The target is a transcription factor domain-containing protein from Penicillium digitatum.

Target sequence: MIVSIVSAMMRYCVMAQLHLAESEPQVPNPTFSLEIQTRRRVFWSAYALDRFISWIYHIPNNIIDEHISVEVIHFSITQH

Starting antibody Fv, with heavy (HC) and light (LC) chains each numbered sequentially: VH: QVQLQQSGAELVKPGASVKLSCKASGYTSPLSFMNWVRQRPEQGLEWIGWIYPRLGVTQYNEKFKGKATLTTDTSSSTAYMQLSRLTSEDSAVYFCARNDLLLRNWYWGQGTLVTVSA VL: DIVMTQSPATLSVTPGDRVSLSCRASQSIRFDLHWYQQKSHESPRLLIKYATILVSGIPSRFSGSGSGSDFTLSINSVEPEDVGVYYCQNEYSPTLTFGAGTKLELK

The two are predicted to dock like this:
Amino acid sequence: MIVSIVSAMMRYCVMAQLHLAESEPQVPNPTFSLEIQTRRRVFWSAYALDRFISWIYHIPNNIIDEHISVEVIHFSITQH
Amino acid sequence: QVQLQQSGAELVKPGASVKLSCKASGYTSPLSFMNWVRQRPEQGLEWIGWIYPRLGVTQYNEKFKGKATLTTDTSSSTAYMQLSRLTSEDSAVYFCARNDLLLRNWYWGQGTLVTVSA
Amino acid sequence: DIVMTQSPATLSVTPGDRVSLSCRASQSIRFDLHWYQQKSHESPRLLIKYATILVSGIPSRFSGSGSGSDFTLSINSVEPEDVGVYYCQNEYSPTLTFGAGTKLELK
């Protein structure tokens, strides 16, 4: 069940092209674009779940790194 | 980069429990885990377990099941390890250590000394 | 659990020596192996990650090799500051394991 859900989430991200930098709107400052930051957070959250499940169950990843060009997003540990 | 600050030394009696803390700061990927490691005097490193803060999921070394309990408080960015039913064999330095499977790094706290003495 | 076996347990060296420390896993762990140095009263310090990648800030005399189940940490010219205990660590399995360590000491 969880493996199937995570696989579906990754497939939806790929269909929406969230893994591709070239699919992002061209803007002067992507860091302040709510759309771009939301896209990146959705993709990397799905990616993290996929990699976690793959690590736990020793199964192949649903996406290979060579197909990803979107910039990695860093999550703050500390709230201020 | 990640900084880990652990709570201070503990002196406790046999049979008691202690709760150690590890406060994290900095930035990580969404695939990052808080680990705890024991080192008894003149001994090697023993992995106790990790917690995945995003999901609250834990993995324990079988040796420490029933001894150690890992939790997090995401609002304070703090991980905790409770050690129960302490004996002199639990006297050790306890490290927290954070790994990141996407950024491919490990960061270590300074260690907390726990001394169990009658 | 994946057992990590380090040899030798203790290695006595003279400054300038080239040394090799062995780490063997009880099953293949691909490249998911890390090397640490621990000096007295300190936290472990990551030296080599994923078997062969030298961590930034670590002296280039340290290198790592191997894959699968057989791994080596090499120091091409030991310095007195290298005294300490060296650990290997498996990260292939979600149940992480350390080797027992190799103590490096000066003659």

Every structure and binding outcome here is computed, not measured.

## Mutant 1: LC P94Q

LC P94Q is predicted to weaken binding greatly. The CDR-L3 proline rests against target W55 and I56, but with glutamine the complex cannot be modelled reliably, so there are no new contacts to interpret. The starting design remains the incumbent, the best so far.

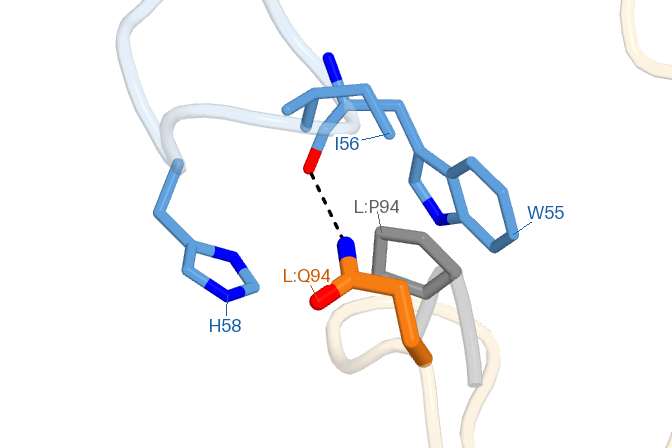
LC P94Q, with the old side chain in gray, the new one in orange, and target W55, I56 and H58 in blue. Each close-up shows one of several predicted models, with close polar atoms joined by dashes; the text goes by what most predictions agree on, which may be fewer bonds.

## Mutant 2: HC Y27M

Relative to the incumbent, HC Y27M is likely neutral for binding. In CDR-H1, methionine keeps tyrosine's contacts with target H74 and S76 and adds F75, suggesting that a flexible nonpolar chain can stand in for the ring. Tyrosine stays.

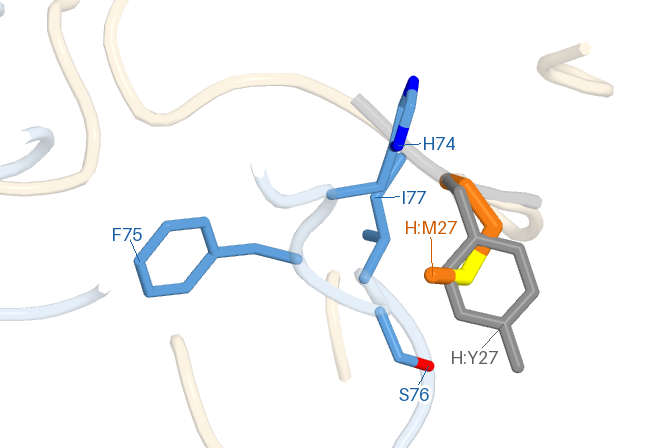
HC Y27M beside target H74, F75, S76 and I77.

## Mutant 3: LC Y92R

Following LC Y92R, the modelled complex shows essentially unchanged binding. This CDR-L3 residue hydrogen-bonds to target W55 through its backbone, which arginine can do too. Packing against target H58 disappears, as do the contacts of HC S77 with target I77, apparently at little cost. The incumbent stands.

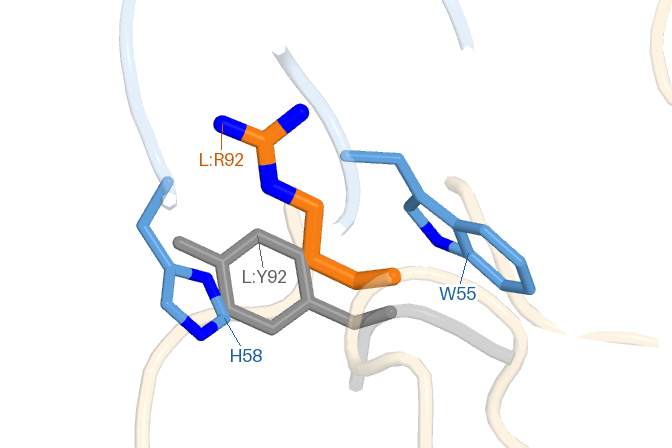
LC Y92R with target W55 and H58.

## Mutant 4: HC T28A

Consider HC T28A, which is expected to leave binding about the same. Alanine preserves this CDR-H1 position's backbone hydrogen bond with target F75 and its packing against I77, so threonine's hydroxyl seems dispensable. The substitution is not kept.

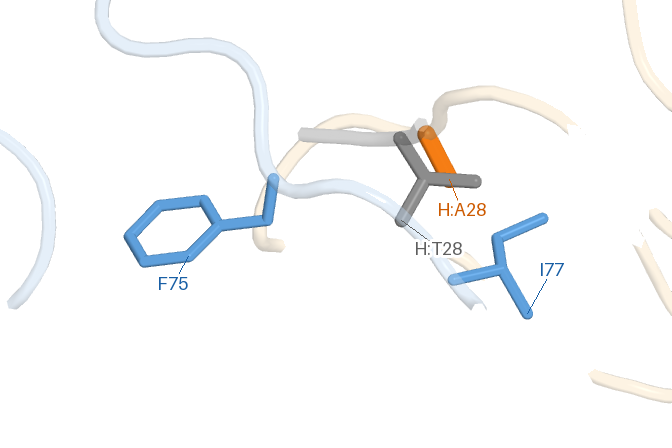
HC T28A with target F75 and I77.

## Mutant 5: HC L102I

Here's what HC L102I does to this binder: it raises predicted affinity. Leucine at this CDR-H3 position lies against only target Y47, whereas isoleucine also reaches W44 and A48. Branching closer to the backbone probably fits this nonpolar helical face better. This mutant becomes the incumbent.

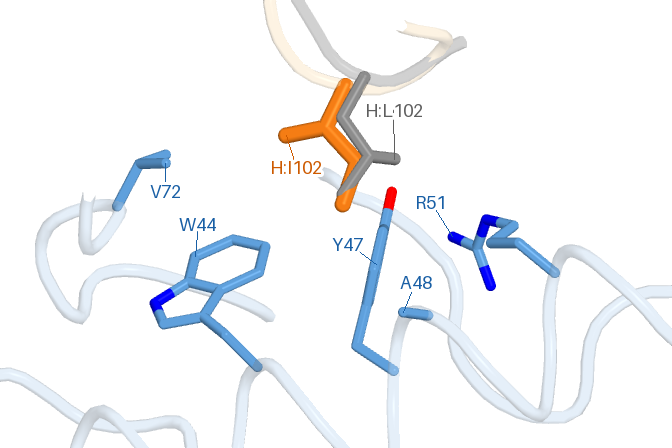
HC L102I among target W44, Y47, A48, R51 and V72.

## Mutant 6: HC Y52E

If HC Y52E is tested, it should come out behind the incumbent. The CDR-H2 tyrosine leans on target F52, while glutamate finds no lasting partner. HC L55 also loses target F52, and HC R54 loses its hydrogen bond to target S45. A charge probably suits this aromatic patch poorly, and tyrosine stays.

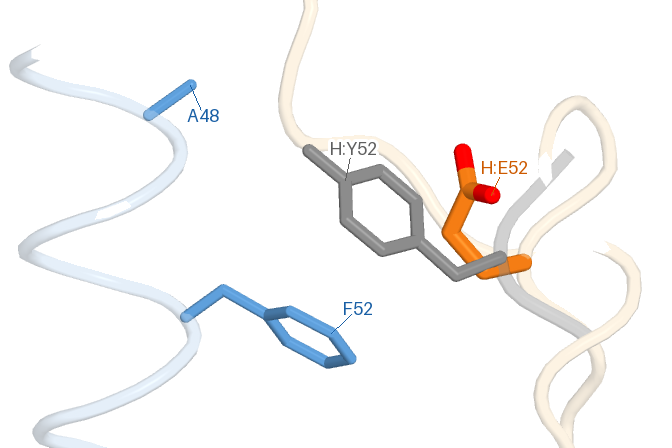
HC Y52E with target A48 and F52.

## Mutant 7: LC L96V

The predicted effect of LC L96V is to weaken binding. The CDR-L3 leucine only grazes target W55, yet with the shorter valine that touch goes and the binder shifts position. LC S93 gains contacts with target W55 and H58, while HC V2, A24 and G26 lose target I77. Leucine may help seat the antibody, and it is retained.

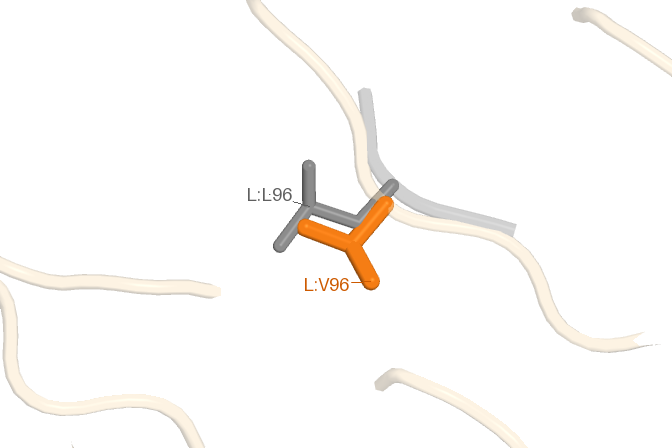
LC L96V, with the old binder superimposed on the new pose.

## Mutant 8: HC L31N

HC L31N is likely beneficial for binding, relative to the incumbent. In CDR-H1, leucine touches target A48, R51 and F52, and asparagine keeps only A48. However, HC R54 gains packing against target S45 and a hydrogen bond to its backbone, and HC Y27 gains contact with target H74. The smaller, polar residue may let its neighbours settle better.

HC V2, A24 and G26 again lose target I77, so that loss alone probably does not explain the previous result. HC L31N joins HC L102I in the incumbent.

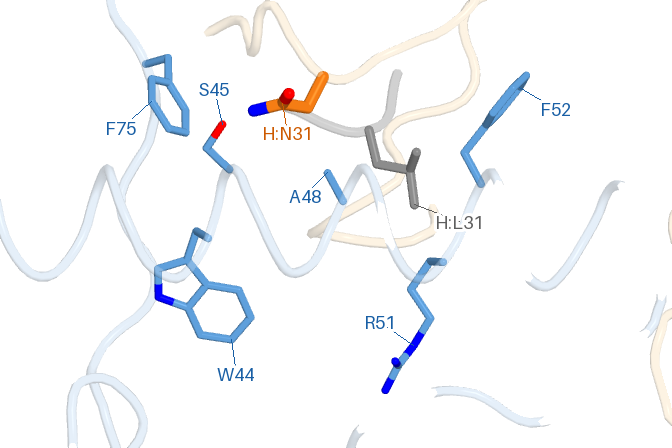
HC L31N with target residues including S45, A48, R51 and F52.

## Mutant 9: HC L101V

Following HC L101V, the complex shows impaired binding in the prediction. The CDR-H3 leucine spans target A48 and F52, but valine, one carbon shorter, reaches only A48. The hydrogen bond from HC R54 to target S45 also goes. Either loss could contribute, and leucine stays.

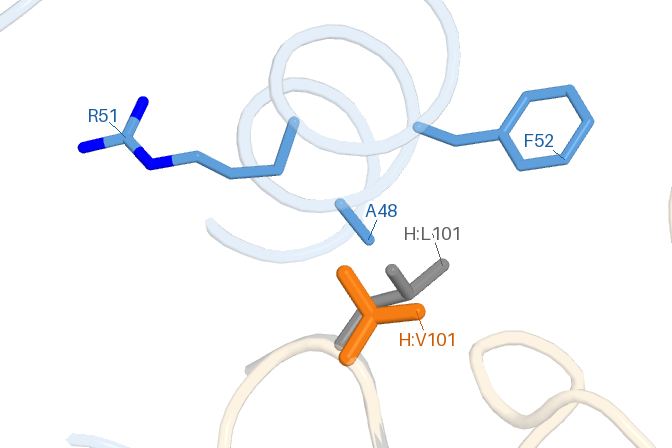
HC L101V with target A48, R51 and F52.

## Mutant 10: LC P94Q

Consider LC P94Q again, which on this incumbent is computed to improve binding. Proline's packing against target W55 and I56 gives way to packing against I56 and a hydrogen bond to its backbone, which proline cannot donate. HC L103 loses target H74.

The same substitution fared very badly before HC L102I and L31N were present, so its value evidently depends on one or both. It is carried forward.

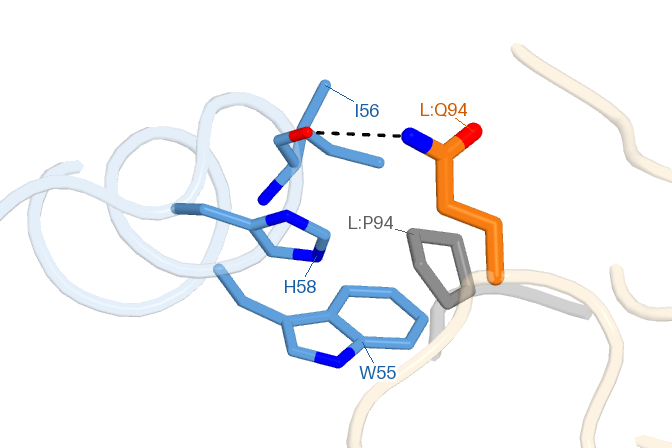
LC P94Q with target W55, I56 and H58.

## Mutant 11: HC F33L

Here's what HC F33L does: it keeps predicted affinity roughly unchanged. Both side chains contact target F52 and W55 from CDR-H1, suggesting that nonpolar bulk matters more than aromaticity here. HC V57 gains target F52 as HC L101 loses it, and LC Q94 adds a hydrogen bond to the backbone of target W55. Phenylalanine stays.

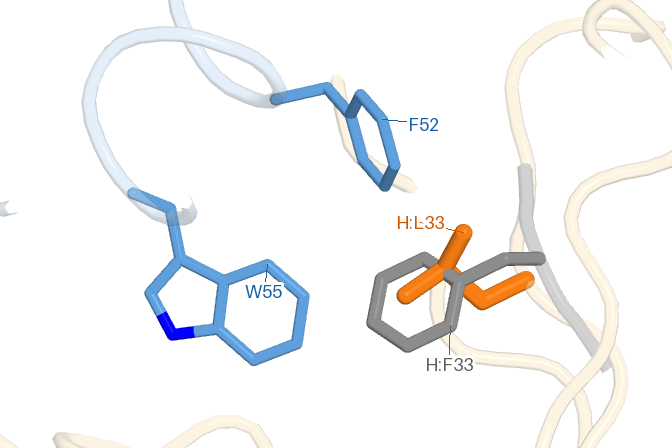
HC F33L with target F52 and W55.

## Mutant 12: HC S29Y

If tested, HC S29Y should come out far behind the incumbent. The small CDR-H1 serine brushes target F75, while tyrosine makes no stable contact. HC N31 takes up target S45, and HC R54 loses its packing there and its bond to that residue's backbone. HC I102 gains target Y47, but LC E91 stops packing against target W55. The bulky ring may force an unfavorable rearrangement, and serine is retained.

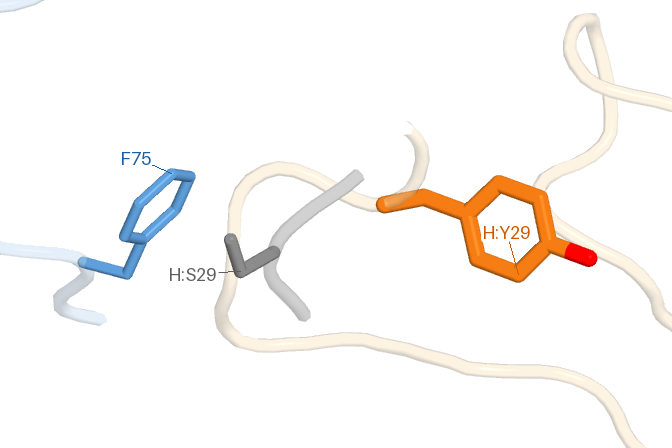
HC S29Y with target F75.

## Mutant 13: HC L103E

HC L103E is predicted to weaken binding. By now this CDR-H3 leucine has no persistent target contact, and glutamate merely skims target H74, so the contacts do not explain the decline. The incumbent is unchanged.

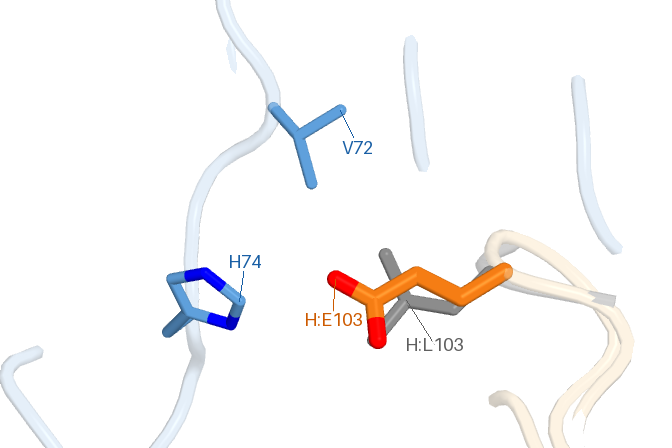
HC L103E with target V72 and H74.

## Mutant 14: HC L101I

Relative to the incumbent, HC L101I is likely detrimental to binding. Isoleucine keeps leucine's contacts with target A48 and F52 and adds R51, so lost reach cannot be the reason. Like valine, it branches next to the backbone, a shape that may fit this part of CDR-H3 poorly. Leucine stays.

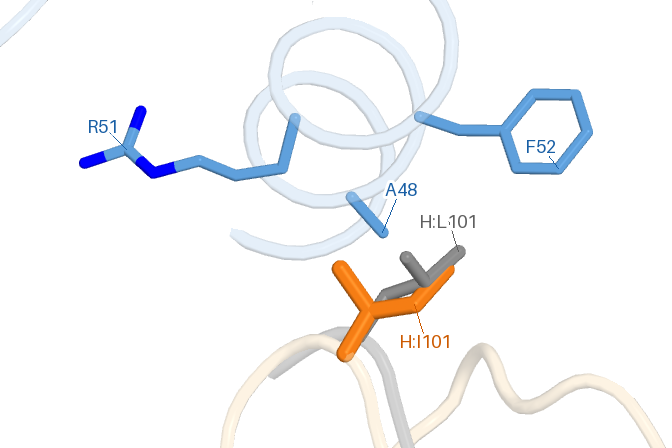
HC L101I with target A48, R51 and F52.

## Mutant 15: HC N105S

Following HC N105S, the modelled complex shows improved binding. Neither residue holds a contact with the target from this CDR-H3 position, although HC V57 in CDR-H2 gains packing against target F52. The effect is presumably indirect, by a route the contacts do not reveal. The substitution is kept.

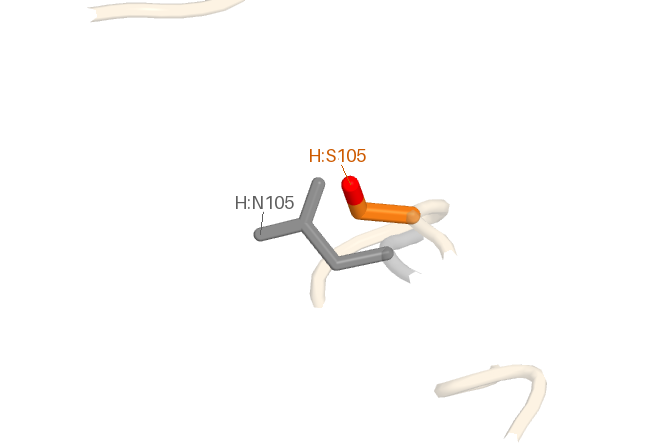
Close-up of HC N105S.

## The overall best

The best design combines HC L31N, L102I and N105S with LC P94Q. It is predicted to bind far better than the starting antibody, with a confidently modelled interface.

Final sequence: VH: QVQLQQSGAELVKPGASVKLSCKASGYTSPNSFMNWVRQRPEQGLEWIGWIYPRLGVTQYNEKFKGKATLTTDTSSSTAYMQLSRLTSEDSAVYFCARNDLILRSWYWGQGTLVTVSA VL: DIVMTQSPATLSVTPGDRVSLSCRASQSIRFDLHWYQQKSHESPRLLIKYATILVSGIPSRFSGSGSGSDFTLSINSVEPEDVGVYYCQNEYSQTLTFGAGTKLELK

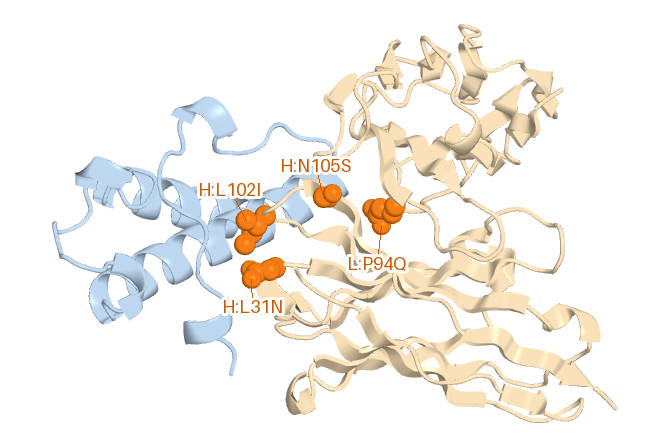
The whole final complex, with the target in pale blue, the binder in pale orange and the substituted side chains as orange spheres.

The predictions favor nonpolar cover for the target's helical F52, W55 and I56. Aromatic HC F33, W50 and Y52 supply it, together with aliphatic HC L55, V57 and L101 and LC L96, and leucine serves about as well at HC 33. Shape matters: HC 101 prefers leucine, while HC 102 prefers isoleucine, which ends up against target W44 and V72.

Polar contacts complete the interface. HC R54 hydrogen-bonds to target S45, HC R104 forms a salt bridge with target D65, and the backbones of LC E91 and Y92 bond to target W55 and H58, respectively. The predictions also favor asparagine at HC 31, serine at HC 105 and, once HC N31 and I102 are present, glutamine at LC 94 beside target I56.

They argue against glutamate at HC 52 or 103, a bulky ring at HC 29, valine at LC 96, and valine or isoleucine at HC 101.